# Editing a nanobody against a Pseudomonas Rap1a protein

The target is a Rap1a immunity protein domain-containing protein from Pseudomonas.

Target sequence: MKTSNLAWIALSVIAGVLPMEHASADPDCSEPILKAEWGKEKVGTSYFTQGTYDSLQVYLDRAGCTYGPADTERILQEILARYESAPEWTSPKLNAQQMRDSVRFQLECQLSQSPIPDPITLEPRRQGVSLDAFKKMNCNTP

Starting nanobody (numbered sequentially, not by an antibody scheme): EVQLVESGGGVVQPGGSLRLSCVASRILSSFSYMAWYRQTPGNQRDWLATIAPSGRTTYADSVKGRFTVSRDNAKNTVYLQMNSLRPEDTALYYCRDVGGDYWGQGTLVTVSS

Here is the predicted structure of the unmutated complex.
């Protein structure tokens, strides 16, 4: 039995100011991306939508940190800064702005899930016109 | 629209230092991540560093410990302090407003013996 939490509760009362949102010091949450790496993902499992796309596998730092759709823009700008110039960030159909918009929708969609996927997968080549379209397809569009 | 102007490039000996500046025509500080890149002829631009509106920074491994990015929100300016420069740091250096995808014209840094 964990009566040691009484000592920690007393310490949090001593601090008195620490909210019980996991008592994180929040400096580590300001670096949300633990690592990211390129891979290939099979997209679509039906004979209508099957293909293979380059996929960025983004591992968020979840130790004492929570994320949601409100974090989309700050995470996206970290991703764009580092990976938008990569050779894998390309599409035969989408221009640069369309790829940014699609990745933004994919990211926001996945950040809205419970639990948030680990890793988050982002595919610059994936066509998408709105957040609602992605949500209807469980964050996967053709 | 944001216009970005880099300055401070020049010729320096190996081991030397330079400080680059990037001045924005509009208020940057509240909303945009700013980043530094460099490019050699025939190659893609390499990401070097990012600075958040809050001042939080991240660096590429190739420059960590040698380069420092900072911002002065009152002056709409981002800086890149480059120390312990090497010949391989010779490149055209760009700043970028990441959210708006605005780029400066670049400033040339040459590190030569």
């Amino acid at each position: 039995m964990k009566t040691s939490n009484l000592a920690w509760i007393a310490l949090s009362v001593i601090a008195g100011v620490l909210p019980m949102e996991h008592a994180s010091a929040d400096p580590d949450c300001s670096e949300p991306i633990l690592k990211a790496e390129w891979g290939k993902e099979k997209v679509g499992t039906s004979y209508f939508t099957q293909g293979t796309y380059d996929s960025l596998q983004v591992y968020l730092d979840r130790a004492g940190c929570t994320y949601g759709p409100a974090d989309t823009e700050r995470i996206l700008q970290e991703i764009l800064a580092r990976y938008e110039s990569a050779p894998e960030w390309t599409s035969p159909k989408l221009n640069a702005q369309q790829m940014r918009d699609s990745v933004r929708f994919q990211l926001e969609c996945q950040l809205s899930q419970s639990p948030i996927p680990d890793p988050i997968t982002l595919e610059p080549r994936r066509q998408g016109v709105s957040l609602d379209a992605f949500k209807k397809m469980n964050c996967n569009t053709p | 629209e944001v216009q970005l102007v880099e300055s401070g490039g020049g010729v320096v000996q190996p081991g030397g230092s330079l400080r680059l500046s990037c001045v924005a025509s509009r208020i940057l500080s509240s909303f945009s991540y700013m980043a530094w890149y460099r490019q050699t002829p025939g190659n893609q631009r390499d990401w070097l560093a990012t600075i958040a509106p809050s001042g939080r920074t991240t660096y590429a491994d190739s420059v960590k410990g040698r380069f420092t990015v900072s911002r002065d929100n009152a002056k709409n300016t981002v800086y890149l302090q480059m120390n312990s420069l090497r010949p391989e740091d010779t490149a055209l250096y760009y700043c970028r407003d990441v959210g708006g995808d605005y780029w400066g014209q670049g400033t040339l840094v040459t590190v030569s013996s």

Every structure here, and every gain, loss or lack of change, is a computational estimate rather than a measurement.

## 1. Val98Tyr/Gly100Tyr

Two CDR3 residues become tyrosine. Binder Val98 rests against target Gln77, Leu80 and Ala81 and makes a backbone hydrogen bond to target Arg100, which binder Gly100 only grazes.

Predicted affinity decreases sharply from that of the starting design, the first incumbent. No reliable bound arrangement emerges. The rings may be too bulky to lie against the target helix, though neither edit can be blamed individually.

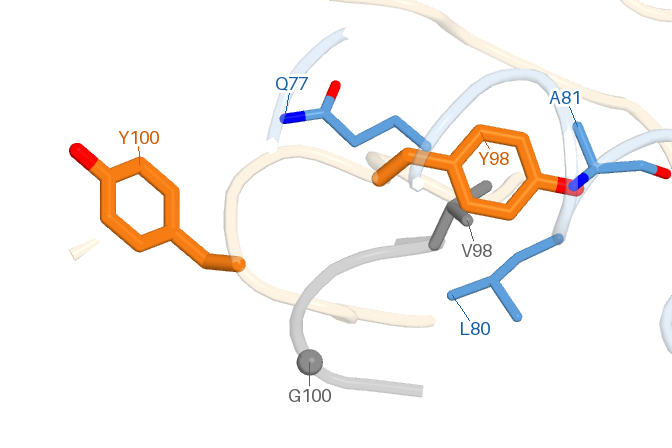
Val98Tyr/Gly100Tyr, with old side chains in gray, new ones in orange, and target Gln77, Leu80 and Ala81 in blue. Dashes in these pictures mark polar contacts in a single prediction; the discussion ignores those that don't recur across predictions.

## 2. Arg96Leu

Leucine replaces binder Arg96 in CDR3, which forms a salt bridge with target Glu84 but also sits near the like charge of target Arg100.

This variant is a much poorer predicted binder and cannot be placed confidently on the target. The salt bridge is probably worth more than any relief from repulsion.

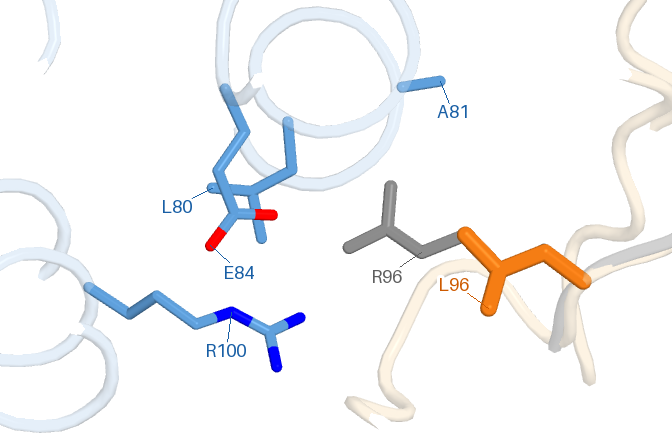
Arg96Leu overlaid on the incumbent's pose, with target Leu80, Ala81, Glu84 and Arg100.

## 3. Arg96Phe

The same binder arginine, the partner of target Glu84, becomes phenylalanine, a larger hydrophobic residue than leucine.

The predicted effect is strongly negative, again without a dependable pose. Neither aliphatic nor aromatic bulk substitutes for arginine, suggesting that its charge and reach matter.

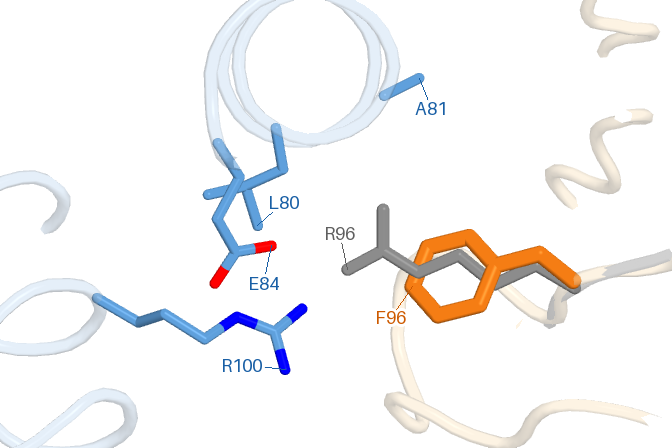
Arg96Phe overlaid on the incumbent's pose, with target Leu80, Ala81, Glu84 and Arg100.

## 4. Arg56Leu

In CDR2, binder Arg56 becomes leucine. The arginine lies against target loop residues Ser30 and Glu31, hydrogen bonding to the serine's side chain and backbone and forming a salt bridge with the glutamate.

The edit is expected to reduce affinity. Leucine still touches target Ser30 but loses every polar interaction, so it appears ill suited to this acidic loop.

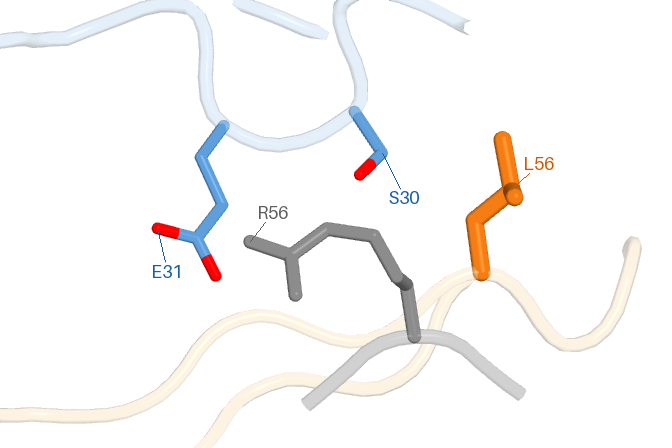
Arg56Leu beside target Ser30 and Glu31.

## 5. Asp101Leu

Leucine replaces binder Asp101 in CDR3. The aspartate leans on target Arg100 and forms a salt bridge with it, but lies close to the negative target Glu84.

Predicted affinity is essentially unchanged, and the incumbent stays. Leucine contacts target Ala96, binder Gly99 and Gly100 gain backbone hydrogen bonds to target Arg100, and binder Tyr33 loses one to target Gln77. The new contacts and the removal of repulsion plausibly offset the losses.

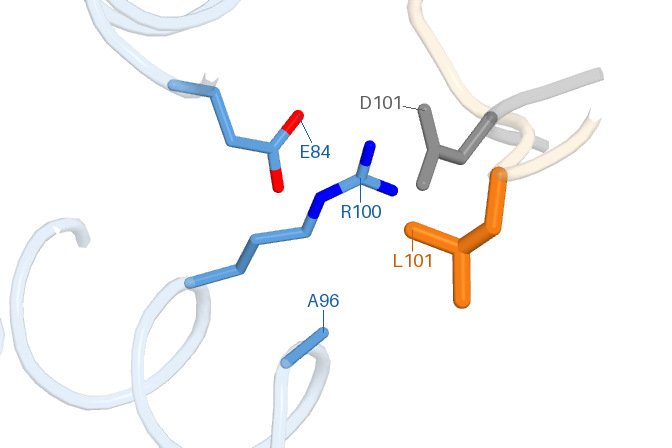
Asp101Leu, with the old binder overlaid on the new pose, near target Glu84, Ala96 and Arg100.

## 6. Thr50Gly/Val98Gly

Two binder side chains are removed. Thr50 in CDR2 just brushes target Ala81, while Val98 sits against target Gln77, Leu80 and Ala81.

The variant scores far below the incumbent, with no convincing placement. Losing valine's hydrophobic packing is a likely cause, although two glycines could also loosen the binder, and the edits' effects cannot be separated.

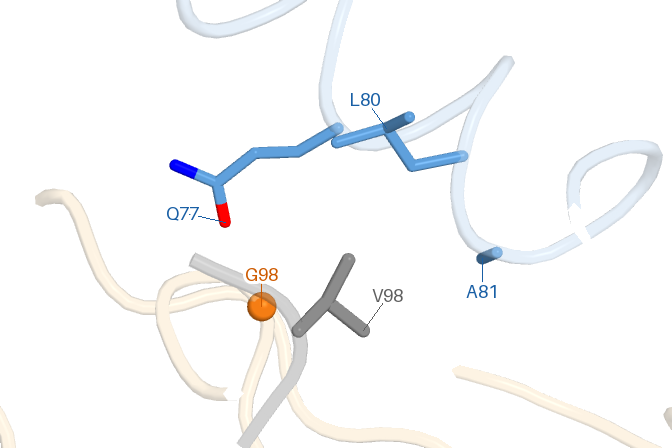
Val98Gly overlaid on the incumbent's pose, with target Gln77, Leu80 and Ala81.

## 7. Asp101Glu

Binder Asp101, paired with target Arg100 and close to target Glu84, keeps its charge and grows by one methylene group.

Predicted affinity decreases greatly, and the bound geometry is uncertain. Perhaps the longer acid fits the salt bridge badly while still repelling target Glu84, but no reliable contacts confirm this.

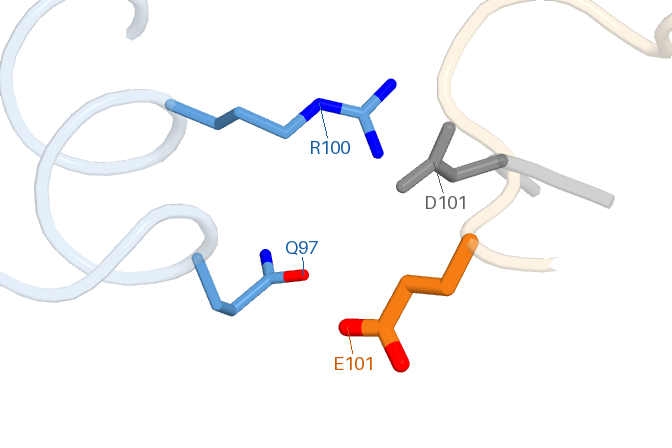
Asp101Glu overlaid on the incumbent's pose, with target Gln97 and Arg100.

## 8. Asp101Asn

Binder Asp101 now becomes a neutral amide of similar size, at the same spot near target Glu84 and Arg100.

The predicted effect is positive, and this variant becomes the incumbent. Asparagine only skims those two target residues. Binder Thr58 gains contact with target Glu31 and a hydrogen bond to target Glu78. Binder Arg56 stops packing against target Glu31 and nears the like charge of target Arg74, while target Gln77 loses its backbone hydrogen bond from binder Tyr33 and its packing with binder Val98.

Removing repulsion while staying small and polar may outweigh the lost salt bridge, though the wider rearrangement could also contribute.

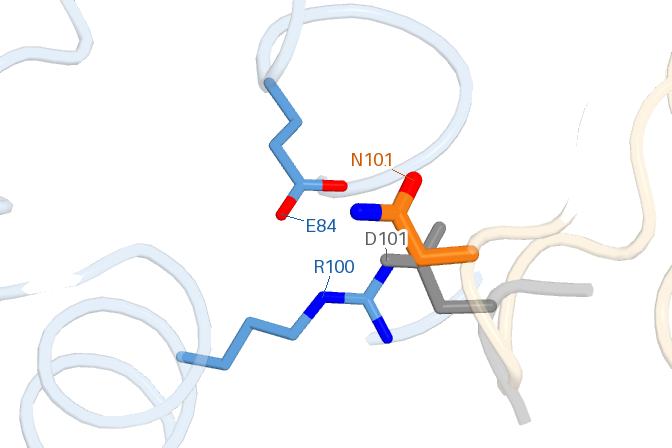
Asp101Asn beside target Glu84 and Arg100.

## 9. Gly99Ile

Isoleucine replaces binder Gly99 in CDR3, which in the incumbent makes backbone hydrogen bonds to target Gln77 and Arg100.

The result is a far poorer predicted binder. Only the bond to target Arg100 survives, and binder Tyr33 loses contact with target Arg74. A bulky nonpolar group probably disturbs this polar spot without offering a replacement hydrogen bond.

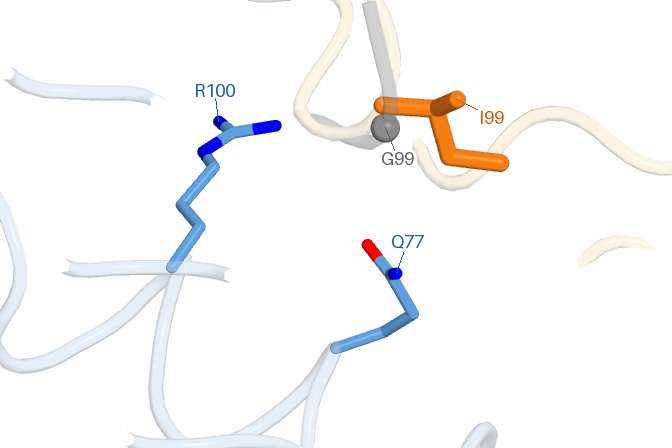
Gly99Ile beside target Gln77 and Arg100.

## 10. Gly100Ser/Asn101Lys

Serine and lysine enter adjacent CDR3 positions. Binder Gly100 has only marginal contact with target Arg100, as binder Asn101 does with target Glu84 and Arg100.

Together the edits are expected to reduce affinity greatly, and no trustworthy complex emerges. Lysine might repel target Arg100, or serine might restrict a turn that needs glycine; this variant cannot distinguish the two.

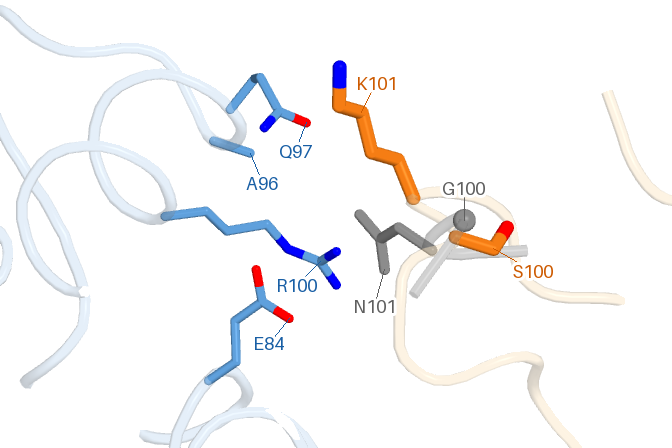
Gly100Ser/Asn101Lys overlaid on the incumbent's pose, with target Glu84, Ala96, Gln97 and Arg100.

## 11. Tyr33Ser/Val98Met

Binder Tyr33 in CDR1, which lies against target Arg74 and Gln77, becomes serine. Binder Val98, which covers target Leu80 and Ala81, becomes the longer, more flexible methionine.

The predicted effect is strongly negative, leaving the pose unresolved. Serine gives up a broad packing surface, and methionine may overfill valine's space. Either or both could be responsible.

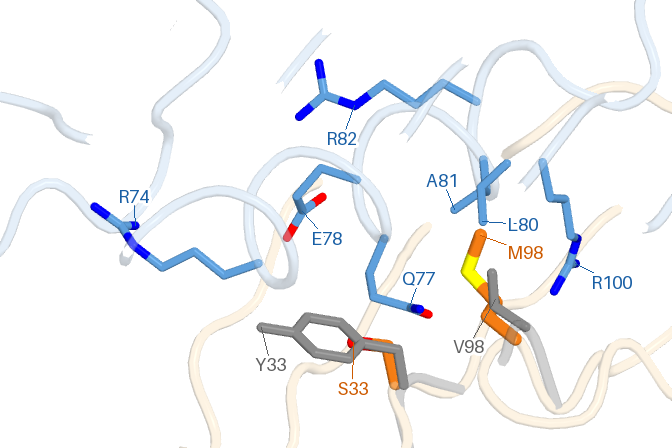
Tyr33Ser/Val98Met overlaid on the incumbent's pose, with target residues including Arg74, Gln77, Leu80 and Ala81.

## 12. Phe31Thr/Thr57Val

Binder Phe31 in CDR1, which has no consistent target contact, becomes threonine. Binder Thr57 in CDR2, which scarcely reaches target Glu31, becomes valine.

Predicted affinity increases, and both edits join the incumbent. Neither new residue touches the target consistently, so the contacts do not explain the gain. An indirect effect on loop shape is possible, from either edit.

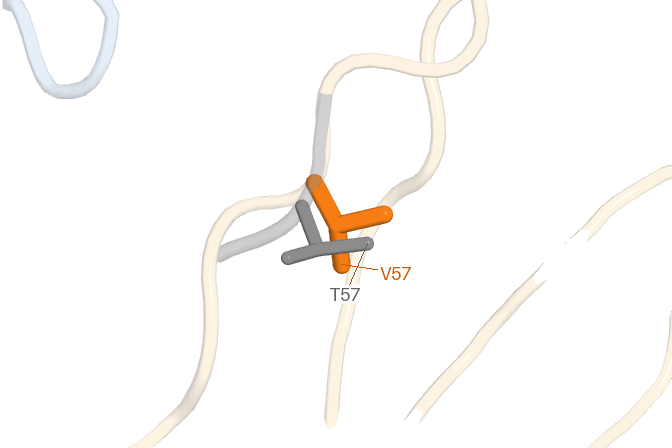
Thr57Val, with no target residue near enough to draw.

## 13. Tyr33Arg

Arginine replaces binder Tyr33, which still rests on target Arg74 and Gln77.

This variant scores far below the incumbent and finds no dependable placement. It likely sacrifices aromatic packing while bringing a positive charge next to target Arg74.

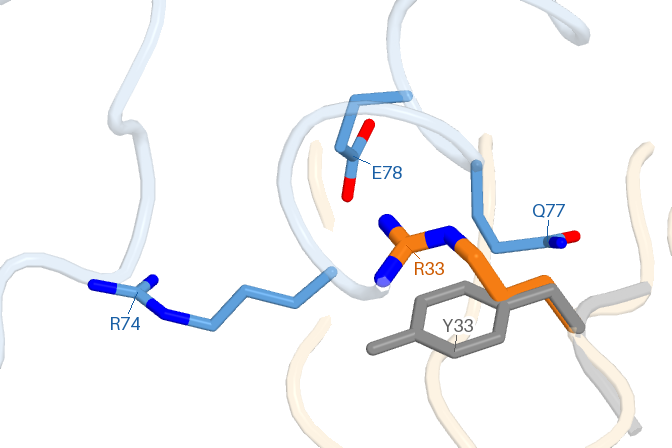
Tyr33Arg overlaid on the incumbent's pose, with target Arg74, Gln77 and Glu78.

## 14. Gly99Thr

Threonine replaces binder Gly99, whose only contact in the current incumbent is a backbone hydrogen bond to target Arg100.

The edit is expected to enhance affinity and is carried forward. Threonine keeps that bond, nestles against target Gln77 and hydrogen bonds to it. Both threonine and isoleucine branch at the beta carbon, so smaller size and a hydroxyl probably explain the difference, although the two were tried on different incumbents.

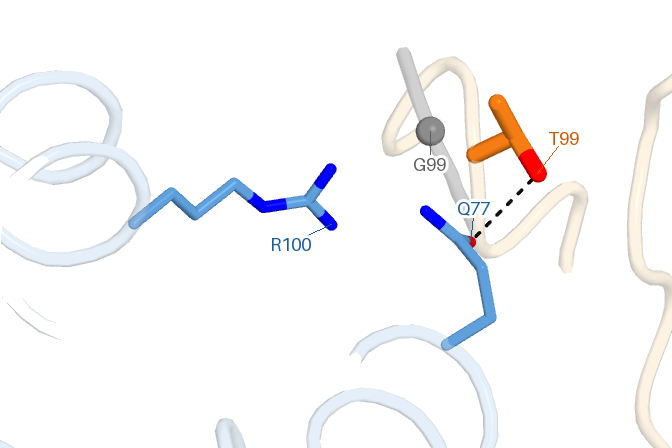
Gly99Thr beside target Gln77 and Arg100.

## 15. Thr99Tyr/Asn101Asp

Binder Thr99, hydrogen bonded to target Gln77 and Arg100, becomes tyrosine. Binder Asn101, now resting against target Arg100, reverts to aspartate.

Predicted affinity decreases steeply. Tyrosine touches target Gln77 and makes a backbone hydrogen bond to it, but threonine's side-chain bond and the bond to target Arg100 are gone. Aspartate again puts negative charge near target Glu84, this time touching target Arg100 without a salt bridge.

Binder Val98, Thr50 and Arg56 lose packing with target Leu80, Glu78 and Ser30, respectively. Binder Tyr33 gains contact with target Glu78, and binder Arg56 a salt bridge with target Glu31, apparently too little to compensate. Both crowding and repulsion may contribute.

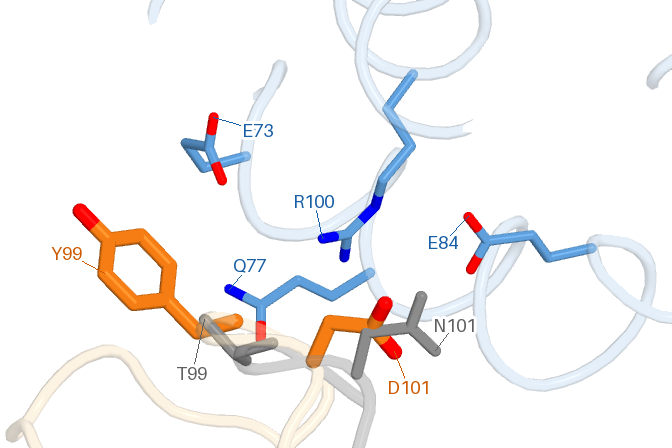
Thr99Tyr/Asn101Asp beside target Glu73, Gln77, Glu84 and Arg100.

## The resulting design

The best design is variant 14, which carries Phe31Thr/Thr57Val/Gly99Thr/Asp101Asn. It is a far better predicted binder than the starting nanobody, and its interface is modelled with confidence.

Final sequence: EVQLVESGGGVVQPGGSLRLSCVASRILSSTSYMAWYRQTPGNQRDWLATIAPSGRVTYADSVKGRFTVSRDNAKNTVYLQMNSLRPEDTALYYCRDVTGNYWGQGTLVTVSS

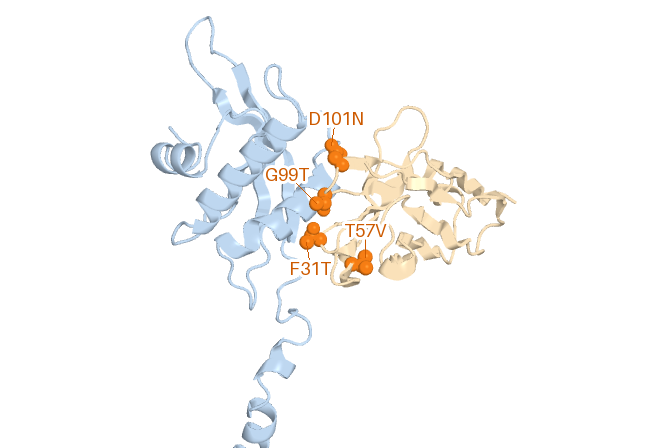
The whole final complex, with the target pale blue, the binder pale orange and side chains that differ from the start as orange spheres.

## What this target wants from a binder

The predictions favor close packing along the target helix from Arg74 to Arg82. That calls for aromatic binder Tyr33 against target Arg74 and Gln77, and compact, hydrophobic binder Val98 against target Leu80 and Ala81, although valine was only ever edited alongside another residue. Binder Thr50 and the unedited framework residues Tyr37 and Trp47 also gather around target Ala81.

Around this core, the predictions favor positive charge facing the target's acids. Binder Arg96 pairs with target Glu84 and hydrogen bonds to the backbone of target Leu80, while binder Arg56 ends up paired with target Asp26 and Asp28. Small, neutral, polar side chains do best at binder positions 99 and 101: threonine to engage target Gln77, and asparagine beside target Arg100.

The predictions disfavor hydrophobic replacements for either binder arginine, arginine at position 33, isoleucine at 99 and glutamate at 101. Paired edits also suggest caution about resizing binder Val98, replacing binder Gly100, or placing tyrosine at 99 or lysine at 101.